# Fitting an antibody to a mixed surface on a RimI-like acetylase

How do you bind a surface where greasy side chains sit right beside charged ones? That was the problem posed by this site on a bacterial ribosomal protein S18 acetylase RimI-like enzyme. A binder had to cover exposed hydrocarbon while accommodating nearby lysines, glutamates and an arginine.

The target sequence: MIKIVKATIKNLFEVAPLFDQYRVFYKQESDIEGARMFLTERLNKNESIIFLAYYQNKPAGFVQLYPMFSSVSMQHSYVLNDLFVEEVFRNKQIGGALLGKAKEFCLANRAKGLALETDVDNPAQKLYEKLNWVKDVDCFHYFWTAK

The starting antibody Fv: VH: DVQLQESGPSLVKPSQTLSLTCSVTGDSVTSNYWSWIRKFPGNRLEYMGYVSYNGNTYYNPSLKSRISITRDTSKNQYYLDLNSVTTEDTATYYCANGNFDYWGQGTLVTVSA VL: DIVLTQSPATLSVTPGNSVSLSCRASQSVSILLHWYQQKSHESPRLLIKFANERVSGIPSRFSGSGSGTDFTLSINSVETEDFGMYFCQQDFILNMTFGGGTKLEIK

Folding the sequences together gives this model.
Amino acid sequence: MIKIVKATIKNLFEVAPLFDQYRVFYKQESDIEGARMFLTERLNKNESIIFLAYYQNKPAGFVQLYPMFSSVSMQHSYVLNDLFVEEVFRNKQIGGALLGKAKEFCLANRAKGLALETDVDNPAQKLYEKLNWVKDVDCFHYFWTAK
Amino acid sequence: DVQLQESGPSLVKPSQTLSLTCSVTGDSVTSNYWSWIRKFPGNRLEYMGYVSYNGNTYYNPSLKSRISITRDTSKNQYYLDLNSVTTEDTATYYCANGNFDYWGQGTLVTVSA
Amino acid sequence: DIVLTQSPATLSVTPGNSVSLSCRASQSVSILLHWYQQKSHESPRLLIKFANERVSGIPSRFSGSGSGTDFTLSINSVETEDFGMYFCQQDFILNMTFGGGTKLEIK
């Protein structure tokens, strides 16, 4: 059974380890206190929205959305920046449930939509396409490093 | 309902390793975070650390070089090992789940020559 | 470390009267502050989580308030079963700490 809640700072103990594991998956060193401080600041400043999934009452995964705006459409939108399901809970439809919750949130808030980026070889691409995300082939992404 | 029970020696000599067992019933050691807390004479409580449902650990930095928390999923138990004890480690030791709504009864361990 | 200072150290009260126990943190812990009761020969019992959330089964005479650095546990109309030690605890950082405790005793 999958239960999904909108996380608050009350969920920090449960979300921070998942966020730390997400960062380790992306080749960062584990830093659980850094994860807790980062998440606390995002939540206290309303700079992100986090949905936490439980499988059989155990914390199993999360998504984190960052607010965005479309100037051309004059609308709110969101970036789904993080999606992570702990390895022991994979293949239990938790990723799809989290993505569904993020879509419900966007609809309830009348947002333009929900954007994401993924590595070209990330197998989650099949899940996104099954759930009607459309791959953007018309844009380059440029990044300038400050220093 | 969840029940936790500490077991182990009540007397340990200085420089030895203090080893305790927490037996869990009503829940699985693979289903939660499992913590150790100790209460010193004079009512001071100290959080020692945890082992999580996936085997990850956290240790209080003041104990990091001396502490190990492990689990045995087949016995549904988790363990505290505290190396190189001194008389300052005399305390009542508690096991507890991750949100501290279930605690063991506590076991007094005296460190004395 | 985040130091939690509880006051008073001892509080004497006649059953039926109301009391307030203070917990002050050395730095902000947001609402990540929890209250426990420990009676003689018993383990700690969680009363209030997240500053003001009463745990299921805890009598309504217990309530909590505060955020940041200043927190209060209130017991409205103290009963004889309420006497014992009360501790606050923060988990704002994983190096969790407890307050020194307040002893609630019969006057």

Positions are numbered sequentially along each chain. Every structure and outcome here was computed, so binding was predicted and never measured.

At the start, the heavy chain reached target F13, K58, P59 and E86, while the light chain met target I9, K10, F13 and a helical stretch from I32 to T40. Each trial was made on the best design so far, the reference, and compared with it.

## Trial 1: heavy-chain Y to F at position 53, light-chain L to W at position 32 and F to E at position 92

With these three mutations, the modelled interface deteriorated sharply. Heavy-chain Y53 had hydrogen-bonded to target E86 and the P59 backbone, using a hydroxyl that phenylalanine lacks. Light-chain L32 had rested against target I9, and light-chain F92 against target T40. The variant could not be placed reliably, so the loss could not be traced to any one mutation.

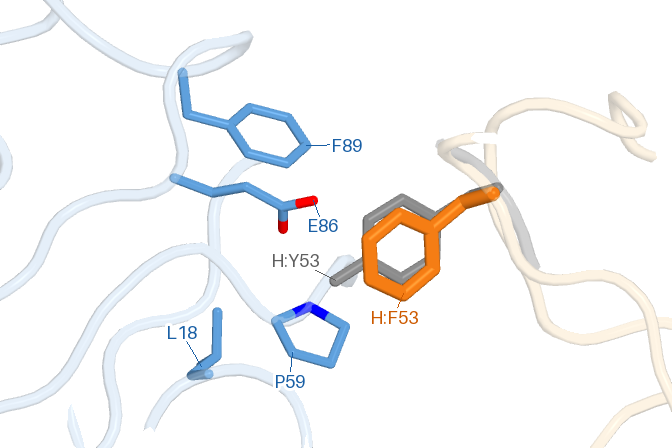
Heavy-chain Y to F at position 53, laid onto the earlier pose near target P59, E86 and F89, with the old side chain gray, the new one orange and target residues blue. In every panel, a dashed line is a polar contact in that particular model; the text goes by what most predictions agree on, which may be fewer bonds.

## Trial 2: light-chain L to V at position 32

Shortening this CDR-L1 side chain made predicted affinity far lower, and no dependable binding pose emerged. Valine is also hydrophobic, but it branches closer to the backbone and may have lacked the reach to meet target I9.

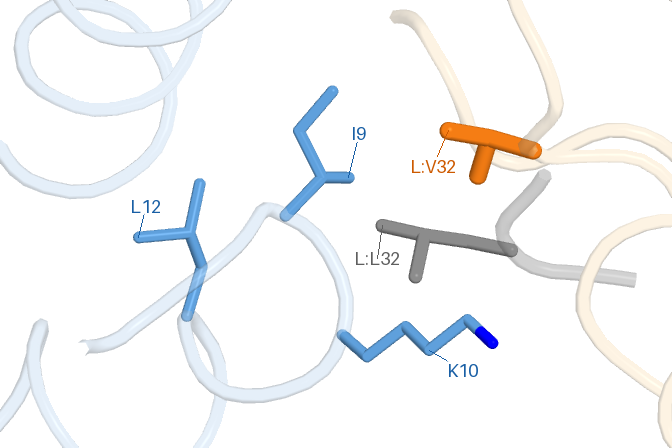
Light-chain L to V at position 32, with target I9, K10 and L12.

## Trial 3: light-chain I to V at position 93

Trimming this CDR-L3 residue left predicted binding essentially unchanged. Isoleucine had leaned on target E33, whereas valine only grazed E33, R36 and M37. That packing apparently contributed little, and the starting design remained the reference.

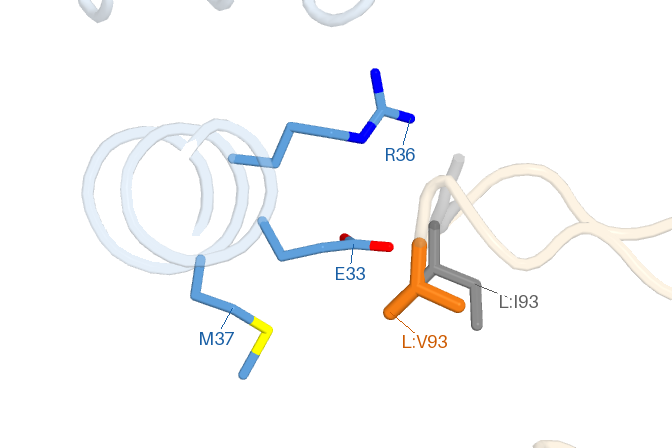
Light-chain I to V at position 93, with target E33, R36 and M37.

## Trial 4: heavy-chain Y to D at position 50

An aspartate here in CDR-H2 had a strongly negative predicted effect. The tyrosine had lain against target F13, and the variant had no trustworthy pose. A small, charged group was probably a poor partner for that nonpolar ring.

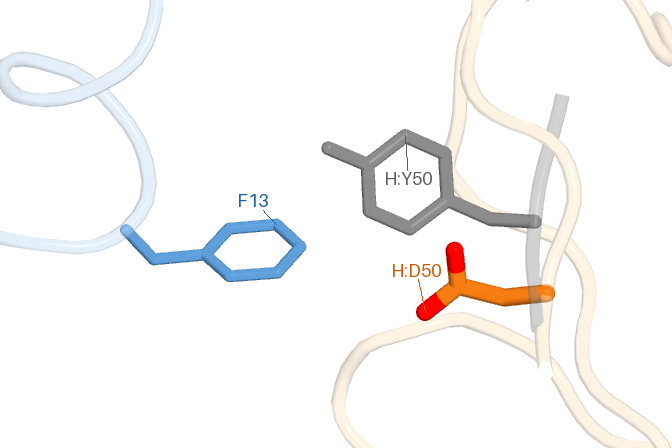
Heavy-chain Y to D at position 50, with target F13.

## Trial 5: heavy-chain T to D at position 30, Y to D at position 33 and Y to F at position 53

This combination was predicted to bind more weakly. Heavy-chain D30 lost the threonine's faint contact with target K58, and heavy-chain D33 still touched target F13, though without an aromatic ring. Heavy-chain F53 stayed against target E86, but the hydrogen bonds to E86 and the P59 backbone were gone. Either the lost ring or the lost hydroxyl could have mattered.

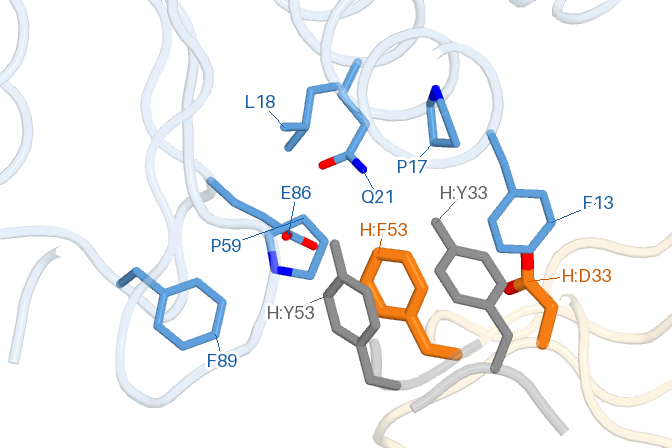
Heavy-chain Y to F at position 53 and Y to D at position 33, with target F13, P17, P59 and E86.

## Trial 6: heavy-chain Y to W at position 50 and Y to L at position 53, light-chain N to D at position 95

Predicted affinity was lower with these three mutations. Heavy-chain W50 met target I32 instead of F13, and heavy-chain L53, unable to hydrogen-bond through its side chain, lost hold of target P59 and E86. Light-chain D95 gave up a marginal contact with target E33, a like charge. No single cause was isolated.

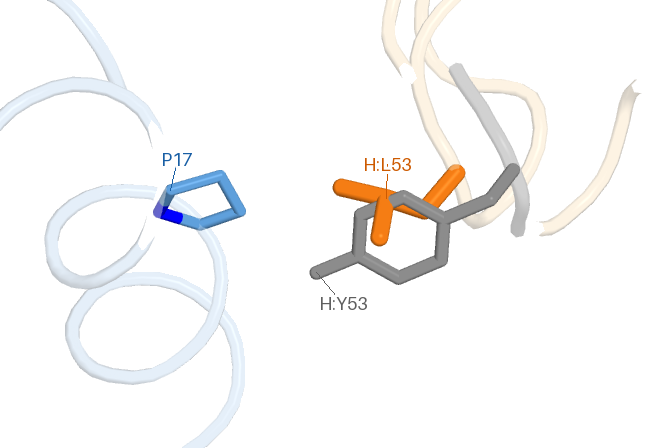
Heavy-chain Y to L at position 53, with the old binder laid onto the new pose and target P17 drawn.

## Trial 7: heavy-chain S to W at position 31

A much larger side chain in CDR-H1 made no real difference to the prediction. Serine had touched and hydrogen-bonded to target K58. Tryptophan lost that bond but spread across K58, V88 and F89, so the loss and gain may have cancelled. The reference stayed as it was.

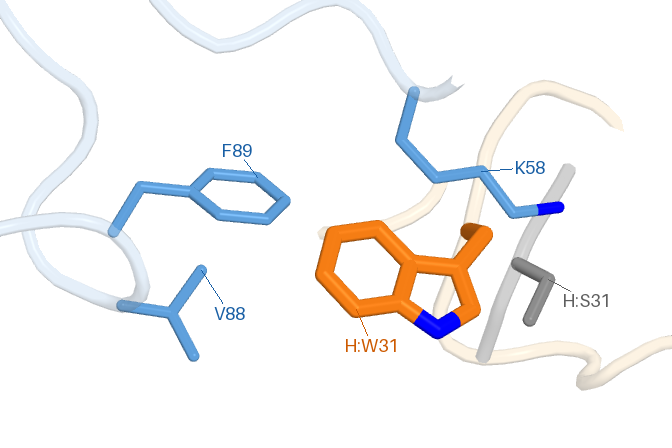
Heavy-chain S to W at position 31, with target K58, V88 and F89.

## Trial 8: light-chain I to F at position 31

With a ring at this CDR-L1 position, the modelled interface deteriorated. Isoleucine had nestled against target I9 and K10, while phenylalanine kept no lasting contact. Both are hydrophobic, which suggested that shape was the difficulty.

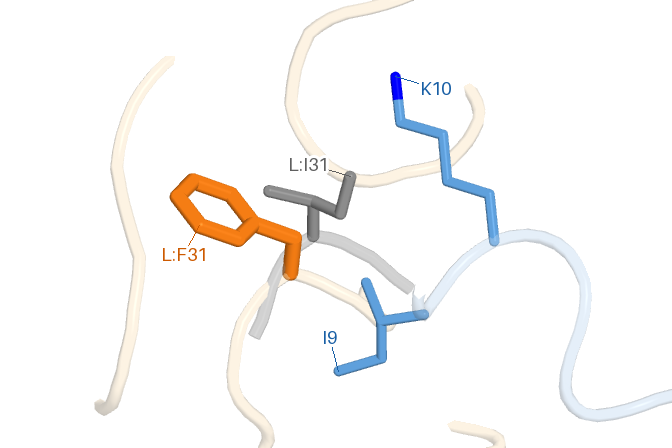
Light-chain I to F at position 31, with target I9 and K10.

## Trial 9: heavy-chain F to L at position 100, light-chain F to K at position 92 and M to T at position 96

The predicted effect of this set was negative. Heavy-chain position 100 had no stable target contact before or after. Light-chain F92 had covered target T40 and bonded through its backbone to target R36; lysine merely brushed R36, perhaps repelled by its positive charge. Light-chain T96 lost the longer methionine's contact with target F13. Either light-chain loss could have been responsible.

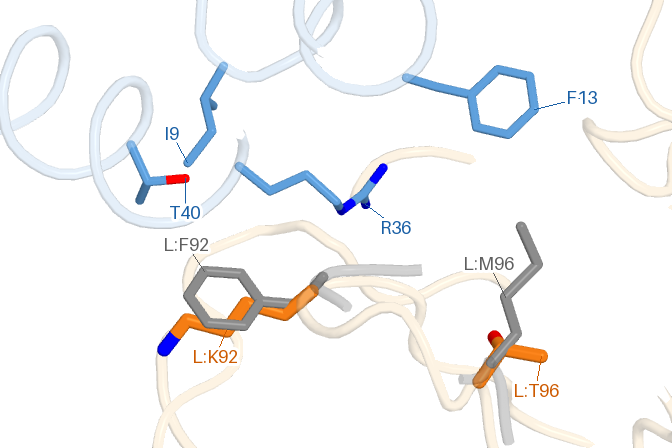
Light-chain F to K at position 92 and M to T at position 96, with target F13, R36 and T40.

## Trial 10: heavy-chain S to Y at position 52

With tyrosine at this CDR-H2 position, the design was predicted to bind more tightly. Serine had made no sustained contact, but the new ring settled against target P17, and proline is a good partner for an aromatic face. Heavy-chain Y33 also gained a hydrogen bond to the target F13 backbone, so the benefit may have been partly indirect. This variant became the reference.

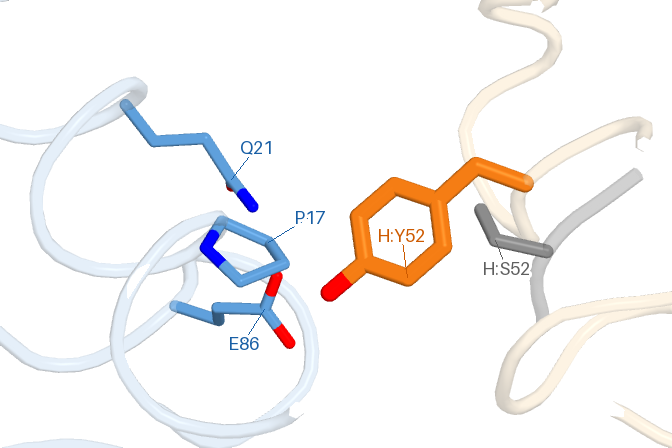
Heavy-chain S to Y at position 52, with target P17, Q21 and E86.

## Trial 11: light-chain F to D at position 50

Putting an acid into CDR-L2 here lowered predicted affinity drastically. Phenylalanine had lain against target K10, and you might expect aspartate to pair with that lysine, yet no credible pose was found. Lysine also has a long hydrocarbon stem, and covering it probably mattered more than offering another charge.

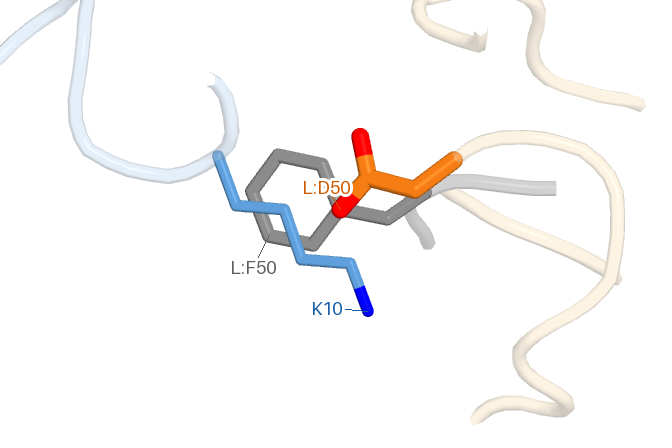
Light-chain F to D at position 50, with target K10.

## Trial 12: heavy-chain Y to G at position 33, light-chain F to I at position 50 and I to V at position 93

Under these mutations the modelled interface deteriorated severely, leaving the pose uncertain. Gone were heavy-chain Y33, which had touched target F13 and bonded to its backbone, and the light-chain ring beside target K10. Light-chain I93 had only skimmed target E33 and R36, and valine there had been neutral earlier, so the missing aromatics were the likelier causes.

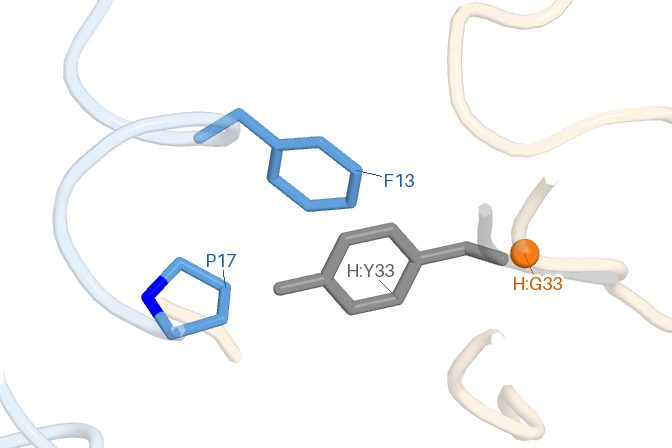
Heavy-chain Y to G at position 33, laid onto the earlier pose near target F13 and P17.

## Trial 13: heavy-chain S to T at position 31 and Y to H at position 33, light-chain F to Y at position 50

Together, these milder substitutions were predicted to bind more weakly. Heavy-chain T31 kept the contact with target K58, and light-chain Y50 stayed against target K10, adding a hydrogen bond to its backbone. Heavy-chain H33 still touched target F13 but lost the bond to its backbone. That loss was a plausible cause, though it was not tested alone.

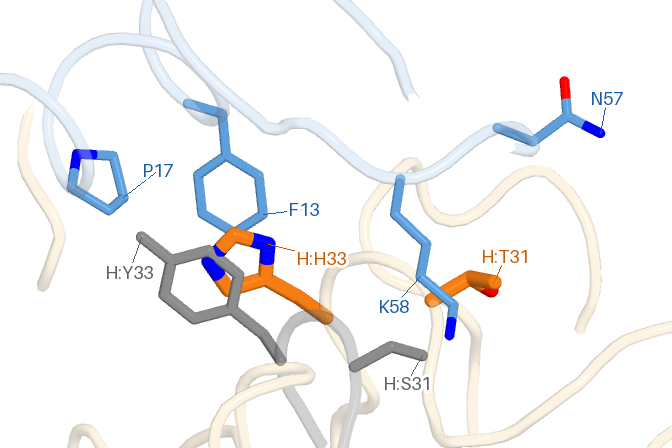
Heavy-chain Y to H at position 33 and S to T at position 31, with target F13, P17 and K58.

## Trial 14: heavy-chain Y to H at position 53

Histidine at this CDR-H2 position gave higher predicted affinity and was carried forward as the new reference. Tyrosine had both pressed against target E86 and hydrogen-bonded to it, whereas histidine kept only the bond. The contacts did not explain the gain, although a compact polar ring may have suited the carboxylate better.

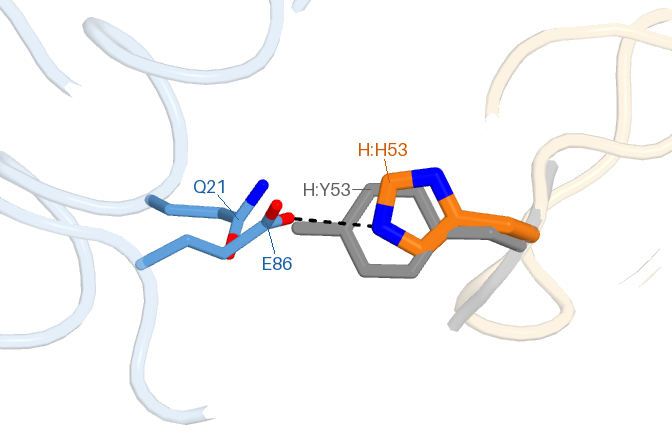
Heavy-chain Y to H at position 53, with target Q21 and E86.

## Trial 15: heavy-chain H to R at position 53 and N to Y at position 99, light-chain D to S at position 91

With these three mutations, the modelled interface improved. Where histidine had hydrogen-bonded to target E86, heavy-chain R53 formed a salt bridge, bonded to the target P59 backbone and lay against target F89. In CDR-H3, heavy-chain N99 had been out of regular contact, but tyrosine met target F13 and E14 and hydrogen-bonded to E14. Light-chain S91 kept the backbone bond to target R36. The credit could not be divided, and all three were kept.

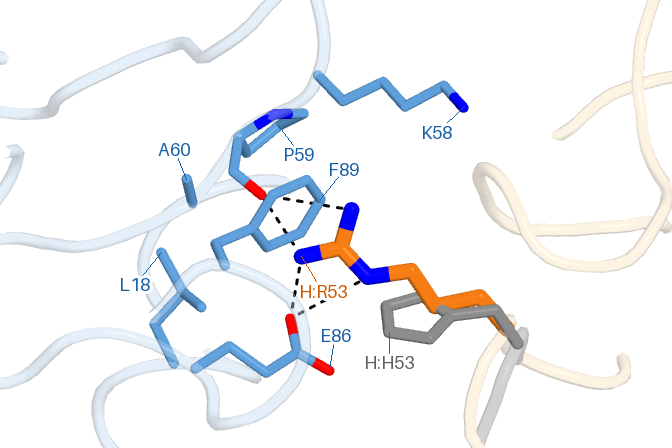
Heavy-chain H to R at position 53, with target P59, E86 and F89.

## The resulting design

That variant was the best overall, with a confidently modelled interface and far higher predicted affinity than the start. It carried heavy-chain Y52, R53 and Y99, and light-chain S91.

Its sequence: VH: DVQLQESGPSLVKPSQTLSLTCSVTGDSVTSNYWSWIRKFPGNRLEYMGYVYRNGNTYYNPSLKSRISITRDTSKNQYYLDLNSVTTEDTATYYCANGYFDYWGQGTLVTVSA VL: DIVLTQSPATLSVTPGNSVSLSCRASQSVSILLHWYQQKSHESPRLLIKFANERVSGIPSRFSGSGSGTDFTLSINSVETEDFGMYFCQQSFILNMTFGGGTKLEIK

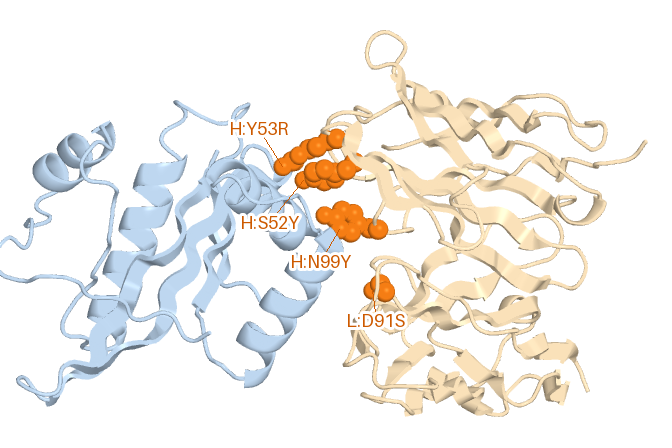
The whole final complex, with the target pale blue, the binder pale orange and side chains that differ from the start as orange spheres.

## What this target wanted

The predictions favored aromatic cover over target F13 and P17, supplied by heavy-chain Y33, Y52 and Y99, with light-chain M96 alongside. Toward target E86, they favored a hydrogen-bond donor at heavy-chain position 53, with arginine in the best design.

Around target I9 and K10, they favored closely fitted hydrophobic residues, light-chain I31, L32 and F50, while light-chain E53 provided the salt bridge to K10. Along the target helix from I32 to T40, the best design retained light-chain F92 and L94 and backbone bonds to R36. Heavy-chain position 31 and light-chain position 93 each tolerated a substitution.

The mutations to avoid, by these predictions, were aspartate at position 50 of either chain, a shorter side chain at light-chain position 32 and a bulky ring at light-chain position 31. Replacing heavy-chain Y33, making heavy-chain position 53 nonpolar or charging light-chain position 92 also looked unfavorable, though those were tried only in combinations.